Mutations in a minibinder against a MurR/RpiR family regulator

The target, a MurR/RpiR family transcriptional regulator from Bacillaceae: MFLKWEDEEEEISQSYIGTLTHDLEATLKHLQDKNFDEICEVIDKSDRIFVYGTGSAQLNAAHELQRAFIVQHRYLTIIHDETKFEVILPDLRPTDLMIIISLSGDTSTLIPKIQKLVAKGIPFISITNMKNNNLARMTPHNLYATTTSVPTNSGINYTSLASFFIVGEVLASQYLEYKEHKRKK

The starting binder, 71 residues long: NDVDYYGEVDFANATDADLEERFNFLTYRFQLLQQILEEDGDDDPEDKQRLENTKAQLERVFEEMKERAAQ

The two are predicted to dock like this:
């Protein structure tokens, strides 16, 4: 029993690292194939940029995105909950930009708010798990992370959101390259 | 612009997949605005303008898709 337990724990650890490696590689490969011109343009032309995350891990990724853009003198305002989103929504204009980080892209309480953005002609960038989802269909500006739900020894599933941080870092670096190309002209 | 971000479409660098995605989004937006104006009783002239912008952009995207399919 003890030897079997140690083997199972070591095997699960290797599985988590292998799964994470695959998720990060898939995420980076998709991002390498993406054309960032339109997304960088909407960022560059925006007066104000807001970021909303549908859960605590998504909000952590929003904070990292905020940090990555400071050095480029783009200042992102984080919307911390649904109540603040409702307060800000009537004040948004077509010259503003929303960035929305959602694992599923199907959070039911979010969809009515996004419908208001779409109707008012206010752009947003979606960052979601790589799958068909409702949020991604509501904008032409989509970025995807690959994630995998992995069972644990306790019997609960774990999903690493590390790929969302990679998407944010790539977006920030692509915007830096966009600005450098624009400056040389 | 100041009324509607989606009022202009530039697809010079868009792939066929980008155009299909744009078409699906604009179709969704057209249906949303149509519902707001017709079923929810919205008389806002800005929403009427946004509906017309969406219709015009749908026609432009559809024509570009047809031109690429004819090549």
């Amino acid at each position: 029993m003890f030897l079997k337990w140690e083997d199972e724990e070591e095997e699960i650890s290797q599985s988590y690292i292998g799964t994470l490696t695959h998720d990060l590689e898939a995420t980076l490969k998709h991002l390498q194939d993406k054309n960032f011109d339109e997304i960088c343009e909407v960022i560059d032309k925006s007066d104000r940029i807001f970021v909303y995350g549908t859960g605590s891990a998504q909000l952590n990724a929003a904070h990292e995105l905020q940090r990555a853009f400071i050095v480029q003198h783009r200042y992102l305002t984080i919307i911390h909950d649904e109540t603040k989103f409702e307060v800000i929504l009537p004040d948004l204009r077509p010259t503003d930009l929303m960035i929305i980080i959602s694992l599923s892209g199907d959070t039911s309480t979010l969809i009515p708010k996004i419908q208001k953005l779409v109707a008012k002609g206010i752009p947003f960038i979606s960052i979601t798990n790589m799958k068909n989802n409702n949020l991604a269909r509501m904008t032409p500006h989509n970025l995807y992370a690959t994630t995998t739900s992995v069972p644990t020894n306790s019997g609960i599933n774990y999903t690493s959101l590390a790929s969302f941080f990679i998407v944010g870092e790539v977006l920030a670096s692509q915007y830096l390259e966009y600005k450098e190309h624009k400056r040389k002209k | 612009n100041d009324v509607d971000y989606y009022g202009e479409v530039d697809f010079a660098n868009a792939t066929d997949a980008d155009l299909e995605e744009r078409f699906n989004f604009l179709t969704y937006r057209f249906q949303l605005l149509q519902q707001i104006l017709e079923e929810d009783g919205d008389d806002d002239p800005e929403d009427k303008q946004r509906l017309e912008n969406t219709k015009a952009q749908l026609e432009r995207v559809f024509e570009e898709m047809k031109e690429r399919a004819a090549q």

The site combined a target helix bearing Gln115, Val118, Ala119 and Lys120, the loop from Gly121 to Pro123, and the stretch from Met138 to Asn142, along with Glu38 and Val42. The binder's first helix laid Phe25, Tyr28, Arg29, Leu32 and Leu33 across this surface, while its Glu21 and Arg22 made polar contacts. A binder loop added Tyr5 and Tyr6, and the second helix added Arg50. All structures and binding outcomes here were computed, not measured. Each design was made from the best one so far, called the template.

With D4N and R22Q in place, predicted binding was far weaker than for the starting binder, which remained the template. Binder Arg22 had formed a salt bridge with target Glu38 and rested on Pro140, whereas neither Gln22 nor Asn4 held a lasting contact. The binder loop also lost the backbone hydrogen bond from Tyr5 to target Gly121 and the packing of Tyr6 against target Pro140. Either mutation could have been responsible.

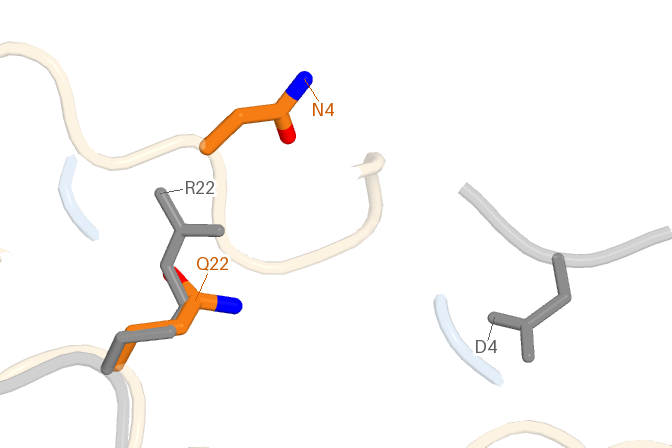
R22Q and D4N, with the old binder laid onto the new pose, old side chains gray and new ones orange; target residues, blue elsewhere, are too distant to draw. In every panel, a dashed line is a polar contact in that particular model; the description keeps to bonds found in a majority of the models.

In the presence of A14F and R22H, modelled binding appeared enhanced, and this design became the template. Binder Phe14 lay against target Glu38, where alanine had made no lasting contact. His22 gave up the salt bridge but stayed on target Pro140. Binder Tyr6 gained packing on target Pro123 and Tyr28 on Val118, although Tyr5 lost its hydrogen bond to target His141. The added packing may have outweighed the polar losses.

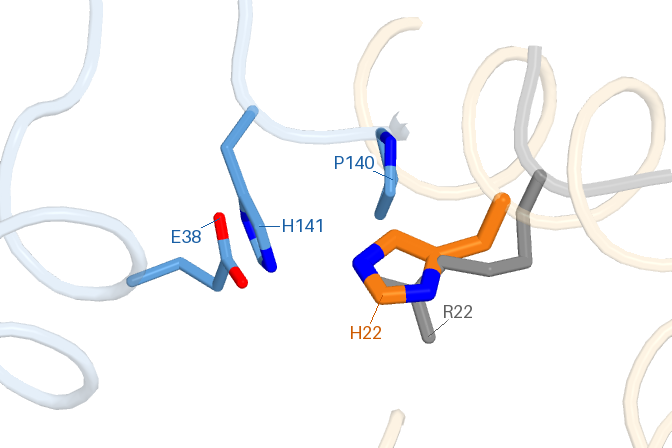
R22H beside target Glu38, Pro140 and His141.

R29Y with D47Y amounted to a large downgrade in predicted binding, and the pair was dropped. Binder Arg29 had hydrogen-bonded to the backbone of target Val118 and Ala119 while leaning on Val118; Asp47 had only grazed target Ala119. The variant could not be placed reliably. Tyrosine plausibly could not replace arginine's flexible reach and multiple hydrogen-bond donors.

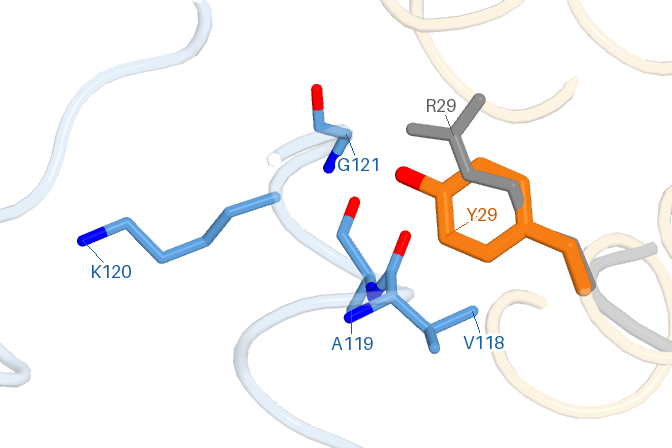
R29Y laid onto the earlier pose, with target Val118, Ala119, Lys120 and Gly121.

When the binder carried F14L and D18Q, its computed affinity held about steady, and the template stayed. Leu14 covered target Glu38 as phenylalanine had, and Gln18 hydrogen-bonded to the backbone of target Asn35. Binder Glu21 gained contacts with target Pro140 and Asn142, but Tyr6 left target Pro123 and Leu32 left Ala119. The gains and losses may have cancelled.

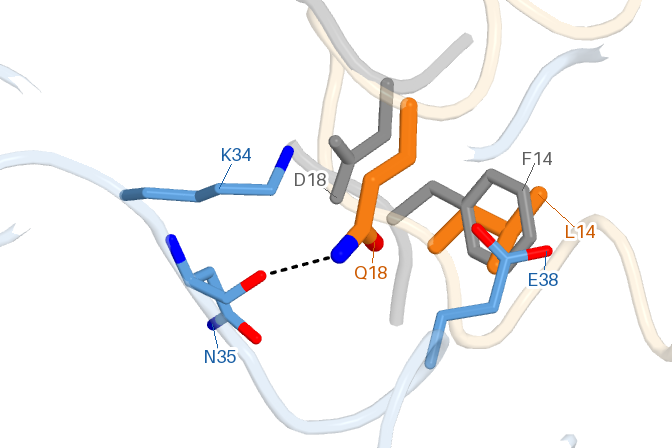
D18Q and F14L near target Lys34, Asn35 and Glu38.

The D4F and R50A variant was predicted to lose much of its affinity and was set aside. Binder Phe4 settled on target Pro123, and Asn13 gained a hydrogen bond to target Asn35, but the backbone bond from Tyr5 to target Gly121 disappeared again. Ala50 also lacked arginine's contact with target Lys120. The new hydrophobic contact apparently could not make up for these losses.

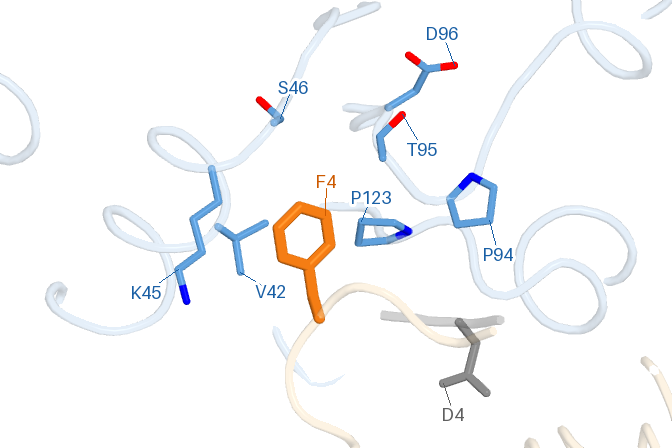
D4F, with the old binder laid onto the new pose, near target Val42, Lys45, Pro94 and Pro123.

With R29Q and R50K in place, computed binding was far weaker than for the template, which was kept. No dependable pose emerged. Lysine preserved the charge at binder position 50, while glutamine shortened and neutralized the side chain that had bonded to the backbone of target Val118 and Ala119. That made position 29 the likelier cause, though the pairing left it unproven.

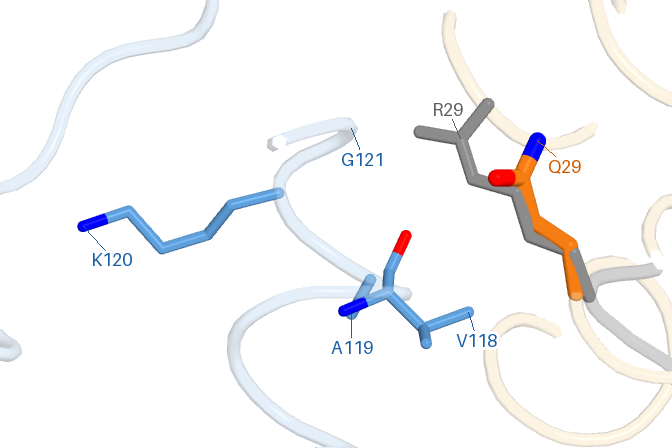
R29Q laid onto the earlier pose, with target Val118 through Gly121.

In the presence of Y6V and R50S, predicted binding appeared diminished, so neither was retained. In the template, binder Tyr6 had covered target Gly121, Pro123 and Pro140 and hydrogen-bonded to His141. Val6 did none of this, neighbouring Tyr5 lost its hold too, and Ser50 did not reach target Lys120. New contacts from binder Val3 to target Gly121, and from Asn13 and Asp18 to target Asn35, suggested a loop that had shifted without its ring.

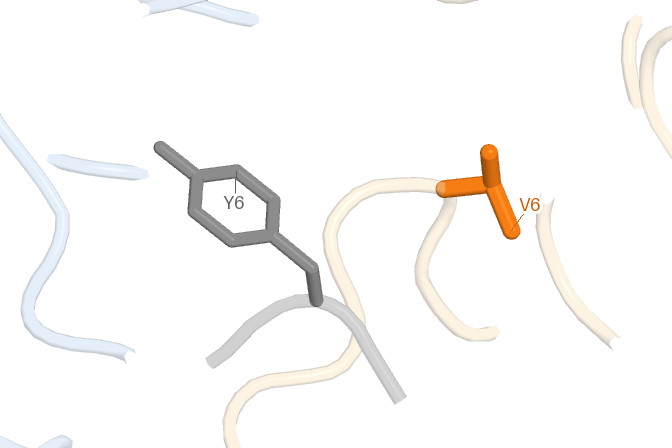
Y6V, with the old binder laid onto the new pose.

Y6L with F25D was a severe downgrade to modelled binding and was discarded. Binder Phe25 had sat among target Val118, Met138, Thr139 and Pro140, a largely nonpolar patch where burying aspartate's charge would probably be costly. Leucine removed the ring at binder position 6 at the same time. Without a trustworthy pose, neither effect could be traced.

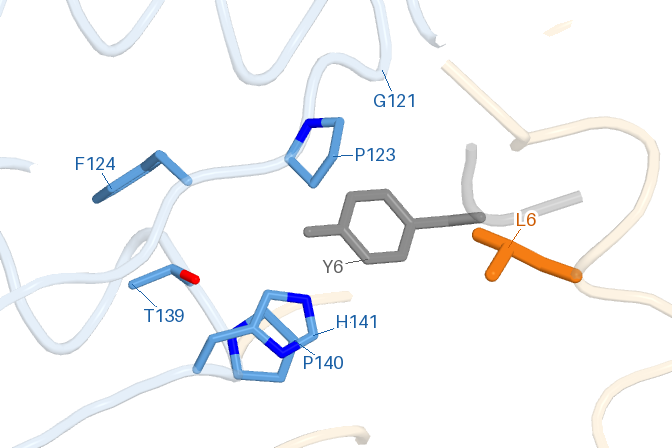
Y6L laid onto the earlier pose, with target Gly121, Pro123, Pro140 and His141.

When the binder carried Y6F and F25I, its expected affinity fell sharply, leaving the template unchanged. Again the binder's placement was uncertain. Phe6 kept the ring and lacked only the hydroxyl, while Ile25 stayed hydrophobic but was shorter and branched near the backbone. The patch around target Met138 may need a broad, flat side chain, though this design alone could not separate the mutations.

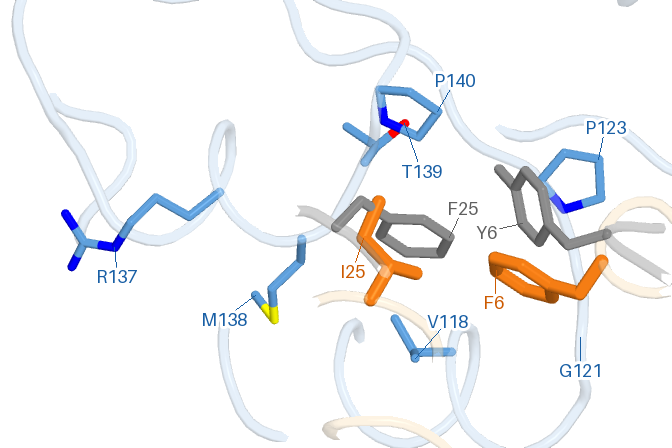
F25I and Y6F with target Val118, Gly121, Pro123, Met138 and Pro140.

The R29L and L32I variant lost a great deal of predicted affinity and was not taken forward. It had no reliable pose. A leucine side chain at binder position 29 could offer no hydrogen bonds to the target backbone, and isoleucine reshaped position 32, which had fitted against target Gln115, Val118 and Ala119. Hydrophobicity alone seemed insufficient along this target helix.

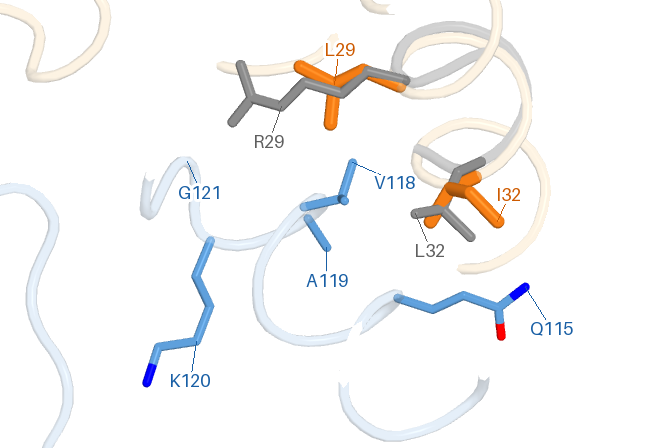
R29L and L32I laid onto the earlier pose, with target Gln115, Val118 and Ala119.

With Y6F and G7A in place, predicted binding was stronger than for the template, and both were carried forward alongside A14F and R22H. Binder Phe6 still covered target Gly121, Pro123 and Pro140 without the hydrogen bond to His141. Binder Glu21 now lay on target Pro140 and hydrogen-bonded to Asn142. Ala7 made no lasting target contact, but replacing glycine may have stiffened the loop. The tolerance of Phe6 here pointed to F25I as the trouble in the earlier pairing.

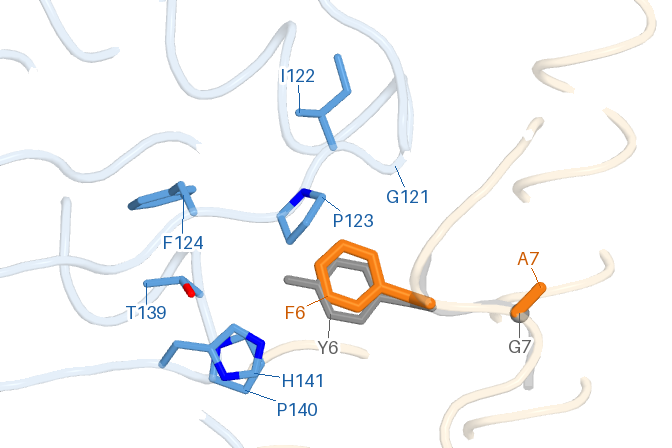
Y6F and G7A beside target Gly121, Pro123, Pro140 and His141.

In the presence of F14M and D18Q, computed binding appeared essentially unaffected, and the template stood. Binder Met14 only brushed target Glu38, and Gln18 only skimmed target Asn35 and Glu38. Binder His22, however, now packed against and hydrogen-bonded to Glu38, and Phe6 reached target Ile122. This part of the interface seemed to accept several roughly equivalent arrangements.

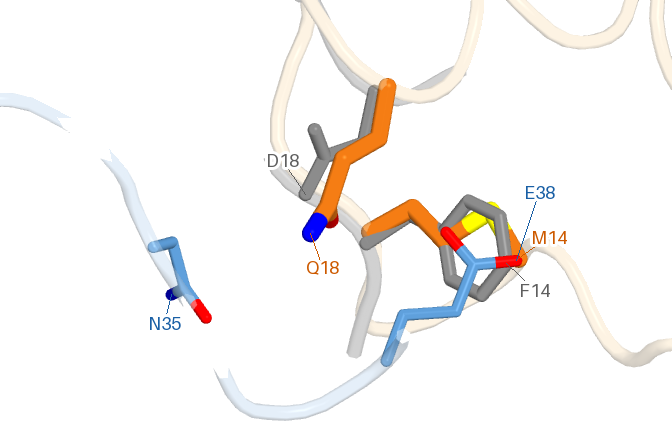
D18Q and F14M near target Asn35 and Glu38.

R29T with L32Y counted as a major downgrade to expected binding and was rejected. The binder adopted a different pose, in which neither Thr29 nor Tyr32 held on to the target. Threonine was probably too short to bond to the backbone of target Val118 and Ala119, and tyrosine may have been too bulky for leucine's place.

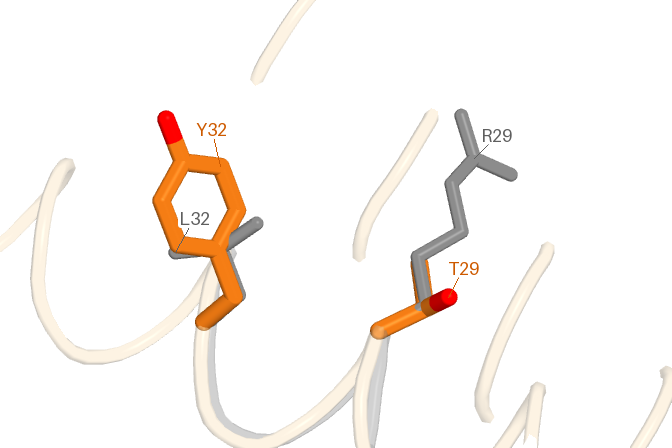
R29T and L32Y, with the old binder laid onto the new pose.

When the binder carried F6K and L32I, its predicted affinity dropped steeply, and the template was retained. Lys6 abandoned target Gly121, Pro123 and Pro140, a surface presumably ill suited to a flexible, charged side chain. Ile32 kept target Gln115 and Val118 but missed Ala119. Binder Tyr5 also left target Val42 and Thr15 left Asn35, while His22 gained a hydrogen bond to target Glu38. Most losses lay in the loop, suggesting a larger role for F6K.

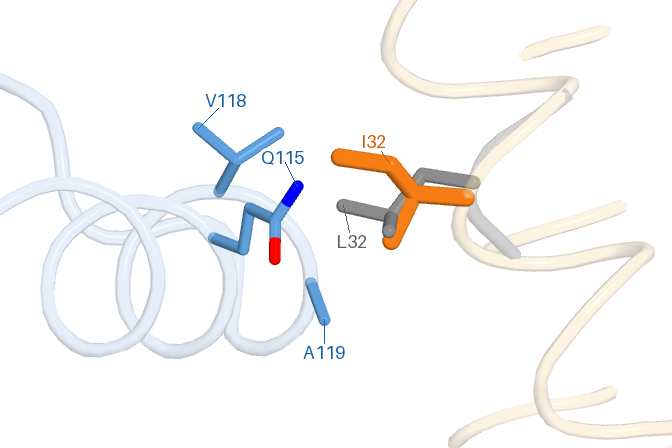
L32I against target Gln115, Val118 and Ala119.

The D4H and D18N variant was computed to lose affinity and did not replace the template. His4 made no lasting contact, and Asn18 merely grazed target Lys34, Asn35 and Glu38. Binder Tyr5 gained packing on target His141 but lost its backbone bond to Gly121, and Phe6 came away from target Pro123 and Pro140. Although binder Asp4 had scarcely met the target, it may have helped position its neighbours.

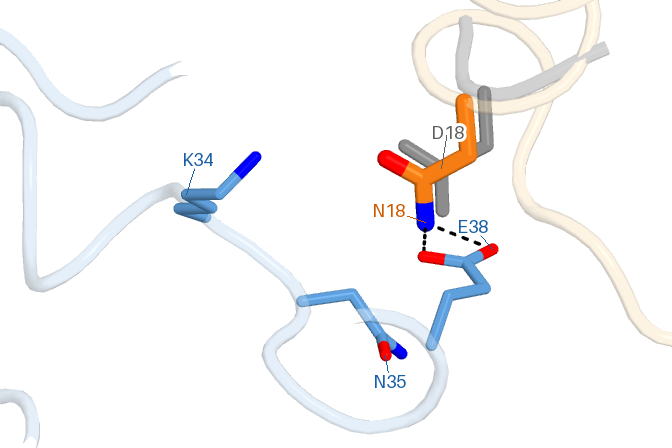
D18N near target Lys34, Asn35 and Glu38.

The best design carried Y6F, G7A, A14F and R22H, had a confidently modelled interface and was predicted to bind better than the starting binder. Its sequence: NDVDYFAEVDFANFTDADLEEHFNFLTYRFQLLQQILEEDGDDDPEDKQRLENTKAQLERVFEEMKERAAQ

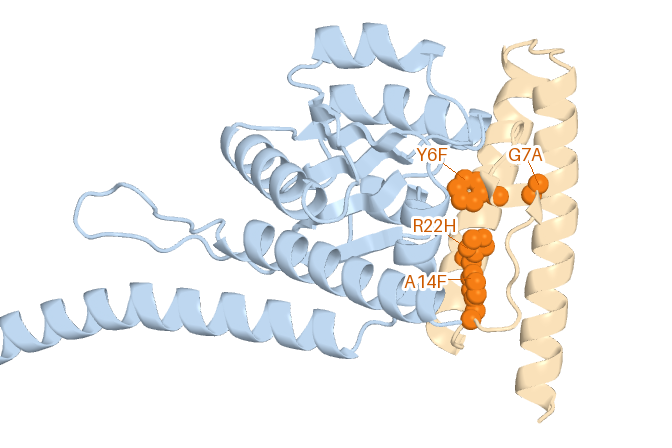
The whole final complex, with the target pale blue, the binder pale orange and the side chains changed by Y6F, G7A, A14F and R22H as orange spheres.

The predictions favored a binder helix with Phe25 on the target patch of Val118, Met138, Thr139 and Pro140, Arg29 bonding to the backbone of target Val118 and Ala119, and Leu32 against that same target helix. Every design that altered one of these three fared far worse, although each carried two mutations. Binder Glu21, Tyr28 and Leu33 also contacted the target but were never varied. Arg50 lay against target Lys120 and seemed worth keeping, though its replacements always had another suspect beside them.

In the binder loop, the predictions favored an aromatic ring at position 6 against target Pro123 and Pro140, with no need for a hydroxyl, and an intact backbone bond from Tyr5 to target Gly121. That bond vanished in every design that replaced Asp4. Ala7 and His22 each belonged to an improving pair, and binder positions 14 and 18 were forgiving, accepting phenylalanine, leucine or methionine at the first and aspartate or glutamine at the second. The predictions argued against replacing Asp4 or Arg29, reshaping Leu32, or trading the rings at positions 6 and 25 for aliphatic or charged side chains.